User: The target is an RNA-binding S4 domain-containing protein from a Bacillota bacterium, and the binder is an 82-residue minibinder.
Target sequence: MTERVTEVKITTDSIALDQFLKWARVVPSGGMAKQLIQAGQVLVNGRCETKRSRRLTVGDEVEVRGLGRFYLGK
Starting binder: SRKEALKKIKKIRRKARKAGKKNPKTILKYMKEFLEEVKKHSENEDALNIYDFLYERAKKTKDARRVRRLVEVMFELFLQNQ

Here is the predicted structure of the unmutated complex.
Amino acid sequence: MTERVTEVKITTDSIALDQFLKWARVVPSGGMAKQLIQAGQVLVNGRCETKRSRRLTVGDEVEVRGLGRFYLGK
Amino acid sequence: SRKEALKKIKKIRRKARKAGKKNPKTILKYMKEFLEEVKKHSENEDALNIYDFLYERAKKTKDARRVRRLVEVMFELFLQNQ
């Protein structure tokens, strides 16, 4: 079975992790993004990331526990 | 008391963990119990909003594994804020 990953296209060279979760409509607000990130519920490239300002670029993968997996594309 | 509320929440988490292997409806019942208990003792509207968001997402999925992960996210957020 193929693992489900949602491609999310970004229009900038990079995007902050909390901005990405809002941009991808994973959460409705930056405040919710912050809470999930700081609680350790978000992985970037398979590693837990707690810094909401972590910069993401094309090719990065983001997983939010229970909410999905996302691949940054153009 | 806050101490008693925390004990109730931890008990709800244990029940949800035992139930979650087999029946997503039972997990949802315990998520609702968690929400009701936290609303009695919390004035933090941002935290209540994310718990409510997670519960609504859990109601929409048929995947028991996703429901189980969402309830654990909810409990971990709560415990971290204590």
How does the starting design sit?

Advisor: Its helices 3 and 4 lie against the target. On helix 3, binder Ile50 packs on target Met32, Gln35 and Leu36, while binder Phe53 reaches target Val27, Pro28, Met32 and Leu67. Binder Asp46 makes a backbone hydrogen bond to target Gln35, and binder Arg57 packs on target Leu67. On helix 4, binder Arg66, Arg69 and Leu70 meet target Gly66, Leu70 also touching Leu67. Binder Val73 and Glu76 face target Gln41 and Arg65, Glu76 through a hydrogen bond and a salt bridge respectively. Binder Leu77 and Gln80 cover target Ala39. Structures and outcomes alike are computed, not measured: the binding labels come from interface scores on predicted structures.

User: What if the template takes R57Q, R66F, L70Q and E72N?

Advisor: This variant is predicted to bind far worse, so the template stays. The model finds no reliable placement, leaving no new contacts to read. In the template, Leu70 packs on target Gly66 and Leu67; polar Gln probably suits that greasy contact poorly, though four substitutions share the result.

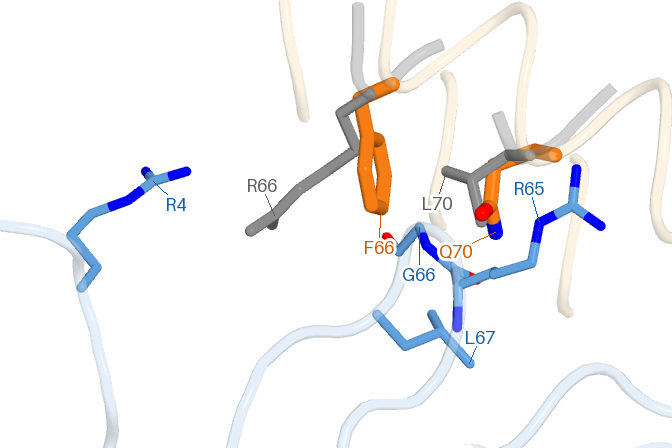
L70Q and R66F near target Arg4, Arg65, Gly66 and Leu67, with old side chains gray, new ones orange and target residues blue. In every panel, a dashed line is a polar contact in that particular model; the description keeps to bonds found in a majority of the models.

User: And I50M, L70I and L77A?

Advisor: Predicted affinity is lower, and the template is kept. Met50 holds all three of Ile50's contacts. On helix 4, Ile70 keeps target Gly66 but loses Leu67, and Ala77 loses Gln35 and only grazes Ala39. Ala is probably too short to fill Leu77's place, but the variant can't separate the three effects.

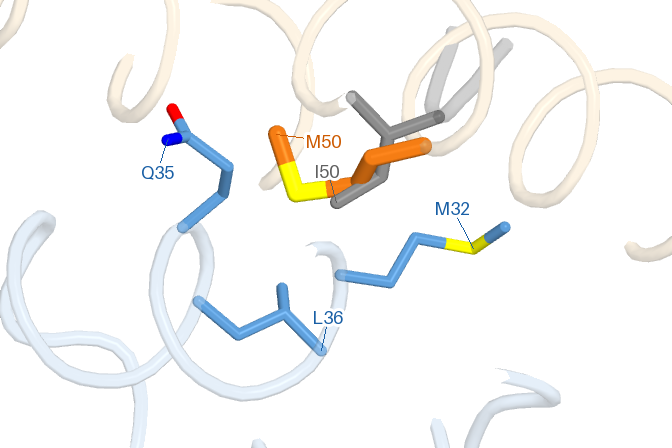
I50M beside target Met32, Gln35 and Leu36.

User: Next, F53I with Q80N?

Advisor: The pair is predicted to weaken binding severely, and the template stands. No trustworthy pose emerges. Phe53 spans four target residues from helix 3, while Gln80 packs on target Ala39 near the end of helix 4. Ile lacks the aromatic ring and may not cover as much, but Q80N could also contribute.

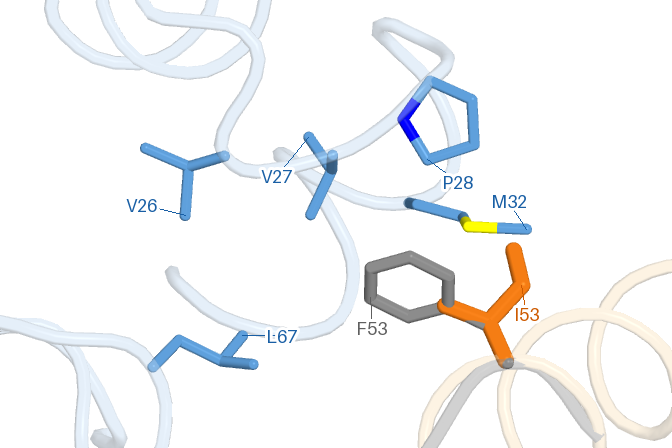
F53I near target Val26, Val27, Pro28, Met32 and Leu67.

User: How about I50W, F53V, V73S and N81T?

Advisor: A large drop in predicted affinity; nothing is carried forward. The model again can't place the complex with confidence. Val is much smaller than Phe53, which plausibly leaves target Val27, Pro28, Met32 and Leu67 less covered. The other three substitutions, all at or beside the interface, may matter as much.

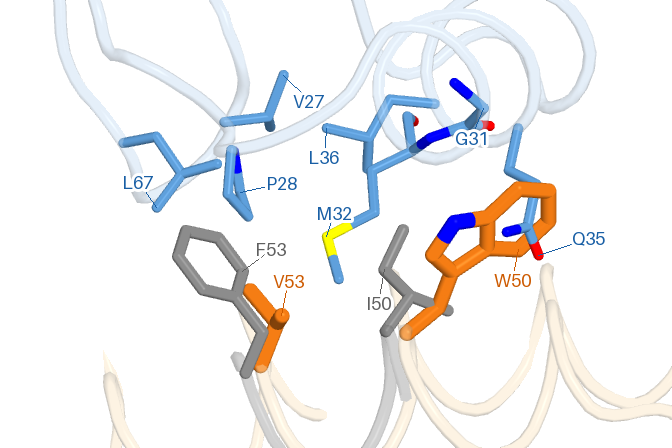
I50W and F53V near target Val27, Pro28, Gly31, Met32, Gln35, Leu36 and Leu67.

User: What do N49F and L70Y do?

Advisor: Together they are predicted to diminish binding greatly, so the template is unchanged. Asn49, on helix 3, only grazes target Met32, and Leu70 packs on target Gly66 and Leu67. Both replacements are bulky aromatics and may simply be too large for these spots. Without a dependable pose, that remains a guess.

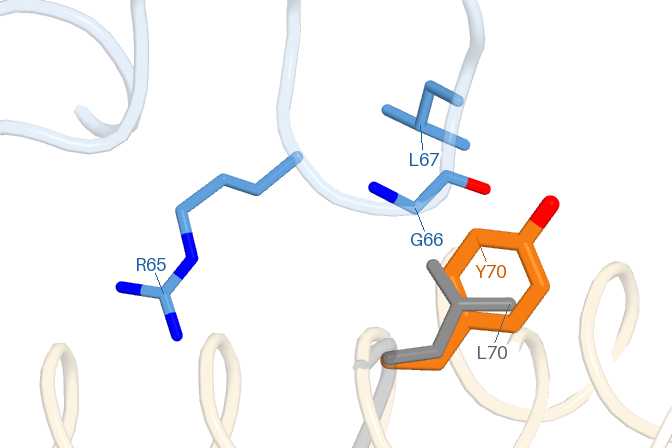
L70Y near target Arg65, Gly66 and Leu67.

User: Suppose it's D46N, N49F and E72K?

Advisor: Binding is predicted to be far weaker, and the template remains. Here the new contacts are visible: Phe49 packs on target Pro28, but Asn46 loses the backbone hydrogen bond to Gln35. Nearby, Ile50 loses Leu36, Phe53 loses Val27, and Glu76 loses its salt bridge with Arg65. Phe49's bulk may disturb its helix 3 neighbours, though the three substitutions aren't separated.

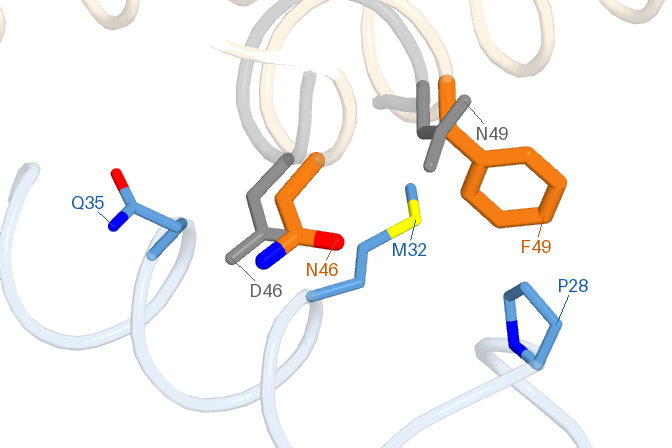
N49F and D46N near target Pro28, Met32 and Gln35.

User: And R57F with E76D?

Advisor: The variant is predicted to bind worse, leaving the template in place. Phe57 still packs on target Leu67. Asp76 merely brushes Gln41 and Arg65, where Glu76 had a hydrogen bond and a salt bridge; Asp's shorter side chain probably explains that loss of reach. Binder Arg66 gains a hydrogen bond to the backbone of target Gly66, but Asp46 loses its own to Gln35. Which change costs more is unclear.

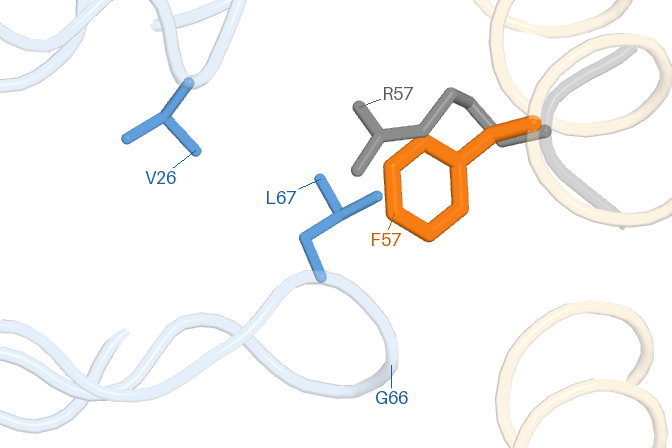
R57F near target Val26, Gly66 and Leu67.

User: What about N49W, R66H, E76L and Q80L?

Advisor: Predicted affinity is much lower, and the template holds. There is no confident placement to examine. Trp49 is far larger than the Asn that lightly touches target Met32, so crowding is a reasonable suspicion. The three helix 4 substitutions also alter contacts with target Gly66, Gln41, Arg65 and Ala39, so blame can't be assigned.

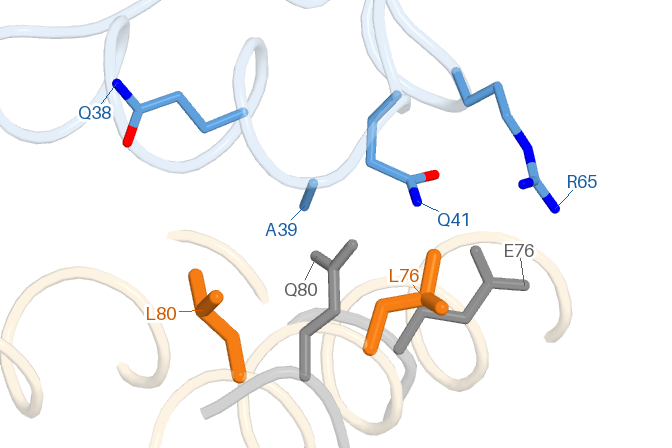
Q80L and E76L near target Gln38, Ala39, Gln41 and Arg65.

User: Try R66L and R69M, then?

Advisor: These are predicted to weaken binding by a wide margin; the template is kept. Both arginines pack on target Gly66 from helix 4, and the variant has no reliable pose. Leu66 can't make the polar contacts open to Arg, which may hurt, but the pair is tested only together.

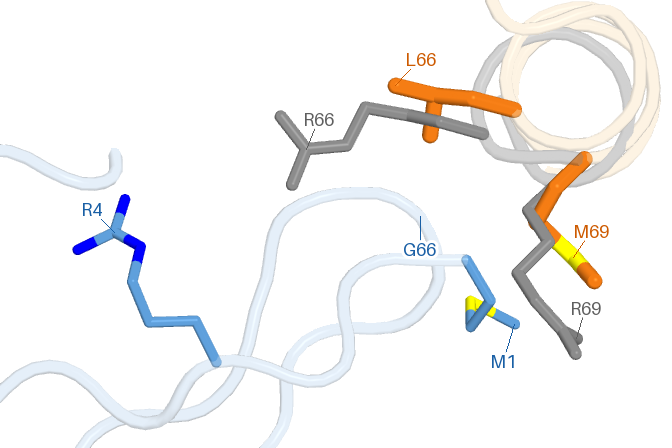
R69M and R66L near target Met1, Arg4 and Gly66.

User: Does I50L with T61S change anything?

Advisor: Predicted affinity is about the same, so the template isn't replaced. Leu50 keeps target Met32, Gln35 and Leu36, as expected from a side chain of similar size and greasiness. Residue 61 lies in a loop with no steady target contact in either form. Around them, Asp46 swaps its backbone hydrogen bond for packing on Gly31 and Gln35, while Leu54 takes up the Leu67 contact that Phe53 gives up.

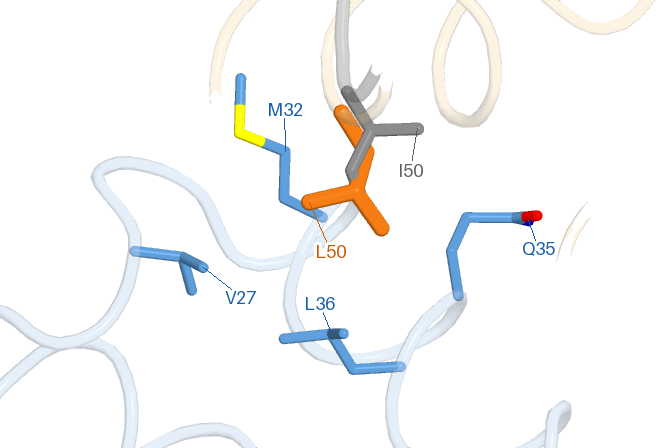
I50L beside target Val27, Met32, Gln35 and Leu36.

User: Now I50L with E76K?

Advisor: This variant is predicted to bind better and becomes the new template. Leu50 again keeps its three contacts. Lys76 packs on target Gln41, but the hydrogen bond and the salt bridge with Arg65 are gone. Asn49 now packs on Met32. I50L made little difference alongside T61S, so E76K may matter more, yet the contacts don't explain why losing a salt bridge would help.

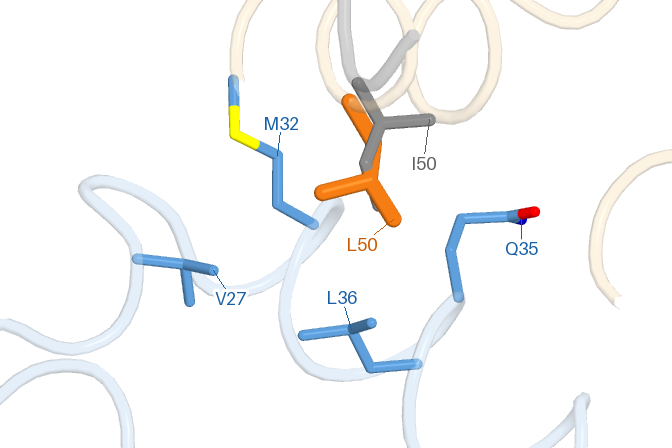
I50L, made here with E76K, beside target Val27, Met32, Gln35 and Leu36.

User: On that template, what about F53V and R57A?

Advisor: The pair is predicted to diminish binding greatly, so the template with Leu50 and Lys76 stays. Val53 only grazes target Val26 and Met32, losing Val27 and Pro28, and Ala57 barely reaches Leu67. Both new side chains are smaller, which likely opens gaps. A new salt bridge from binder Arg69 to target Glu3 doesn't make up for it.

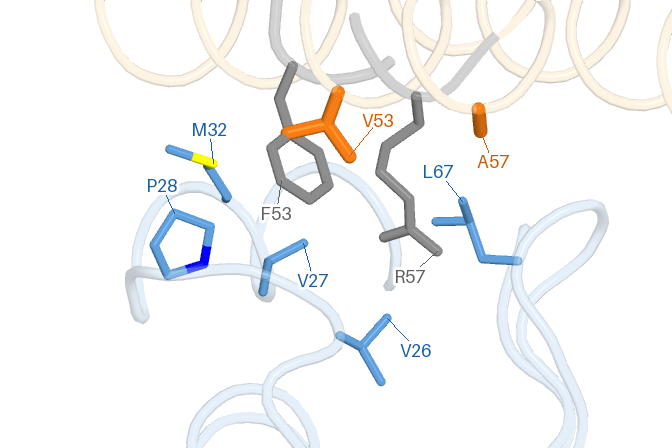
F53V and R57A near target Val26, Val27, Pro28, Met32 and Leu67.

User: And N44D, D46A, L50V and L70D?

Advisor: Much worse predicted binding, and no change of template. The model gives no dependable pose. Asp70 would put a charge where Leu70 packs on target Leu67, a likely mismatch. The helix 3 substitutions touch the contacts with Gly31, Met32, Gln35 and Leu36 as well, so the damage can't be pinned on one residue.

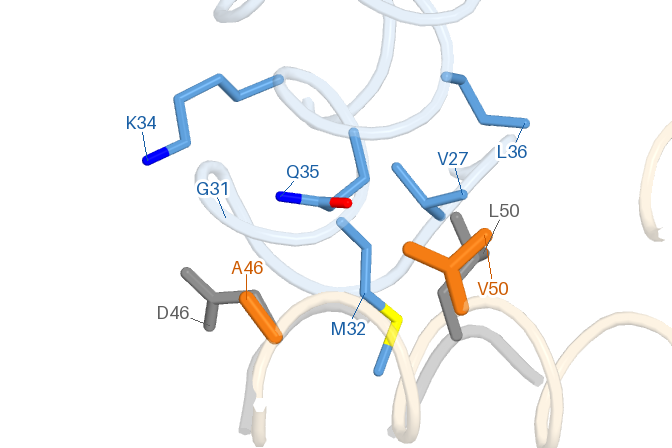
L50V and D46A near target Val27, Gly31, Met32, Lys34, Gln35 and Leu36.

User: What happens with D46E and K76E?

Advisor: Predicted affinity barely moves, and the template remains. Glu46 forms a salt bridge with target Lys34, as opposite charges can, plus a backbone hydrogen bond to Gln35. Glu76 regains its hydrogen bond to Gln41 and salt bridge with Arg65. Against that, Asn49 loses Met32 and Asn81 loses its hydrogen bond to Gln35. Gains and losses may roughly cancel.

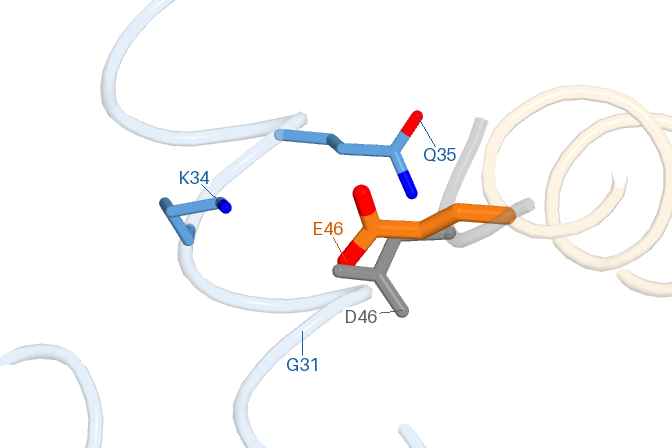
D46E near target Gly31, Lys34 and Gln35.

User: How do K60E, R69T and Q80A fare?

Advisor: Together they are predicted to strengthen binding, and all three enter the template. Residue 60 has no steady target contact before or after. Thr69 packs on target Arg65, where Arg69 only grazed Gly66. Ala80 keeps Ala39 but gives up Gln38, and Asn49 loses Met32. This mixed picture doesn't explain the gain or say which substitution supplies it.

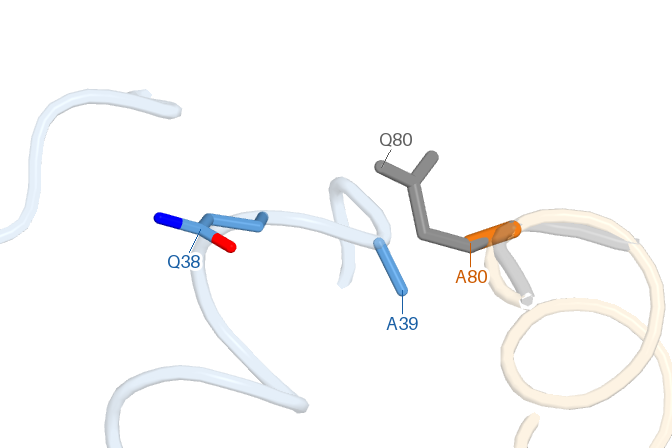
Q80A near target Gln38 and Ala39.

User: Then N44Q, L50M, F53Y and K76H?

Advisor: This variant is predicted to bind worse, so the template keeps its residues. Met50 and His76 preserve the old contacts. Tyr53 gains a hydrogen bond to the backbone of target Val26 but loses Met32; its added polar group may be less at home in this greasy patch. Elsewhere, Asn81 loses its hydrogen bond to Gln35 and Ala80 its contact with Ala39.

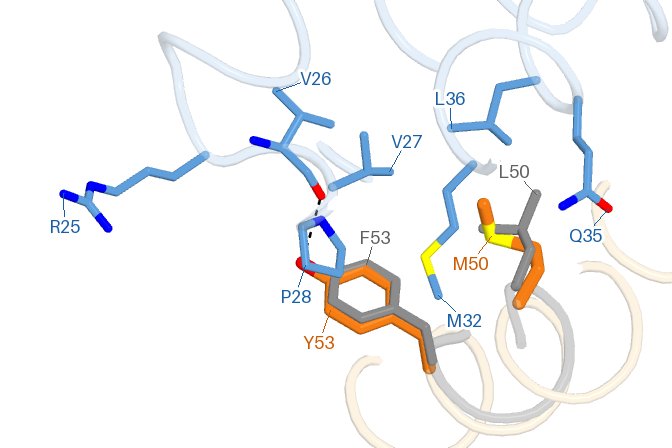
F53Y and L50M near target Arg25, Val26, Val27, Pro28, Met32, Gln35 and Leu36.

User: And K10L, K18R, D52S and L77V?

Advisor: The variant is predicted to boost binding and replaces the template. Val77 still packs on target Gln35 and Ala39, so the smaller greasy side chain seems sufficient there. Residues 10, 18 and 52 have no steady target contact before or after. Ala47 gains Gln35, Asn49 gains Met32, and Phe53 gains Leu67, but the source of the improvement isn't isolated.

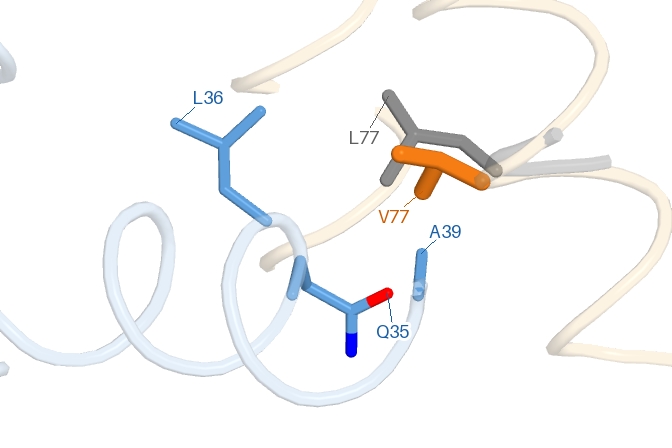
L77V near target Gln35, Leu36 and Ala39.

User: Which design is best overall, and what does this target want from a binder?

Advisor: The best is this last variant, with predicted affinity far higher than the starting design's.
Final binder: SRKEALKKILKIRRKARRAGKKNPKTILKYMKEFLEEVKKHSENEDALNLYSFLYERAKETKDARRVRTLVEVMFKVFLANQ

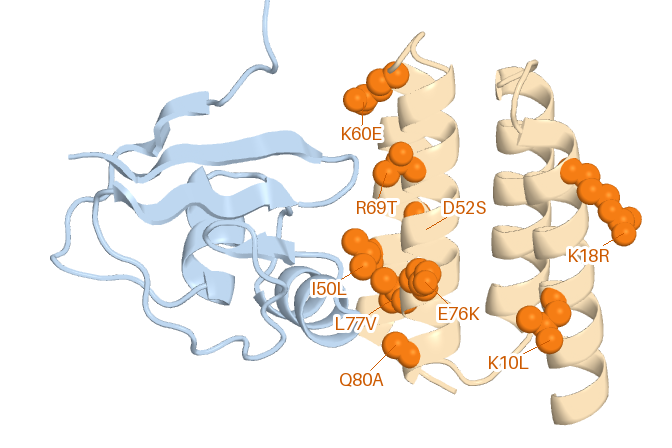
The whole final complex, target pale blue and binder pale orange, with side chains that differ from the start as orange spheres.

The predictions favor a greasy core on helix 3. Phe53 covers target Val27, Pro28, Met32 and Leu67; Ile, Val and Tyr there all appear in weaker variants. Position 50 accepts Ile or Leu against Met32, Gln35 and Leu36, whereas variants with Met, Trp or Val do worse. Position 49 is best left as Asn, since Phe and Trp both come with large losses.

On helix 4, Leu70 suits target Gly66 and Leu67, and no variant replacing it improves. Position 77 works as Leu or Val, while Ala loses Gln35 in a weaker variant. Arg66, which hydrogen-bonds to the backbone of target Gly66 in the final design, looks worth keeping, as does Arg57 against Leu67.

Polar edges are less settled. Lys76 is in the best design, but Glu does about as well in one pairing, so a salt bridge to target Arg65 seems optional. Asp46 or Glu46 appears acceptable; Asn and Ala appear only in much weaker variants. Thr69 and Ala80 arrive together in an improvement, so their separate worth is unknown.

The main things to avoid are shrinking Phe53, putting polar or charged groups at position 70, and forcing bulky aromatics into position 49. Most substitutions were tried in combination, so these are leanings, not rules, and whether any of these designs really binds is unknown.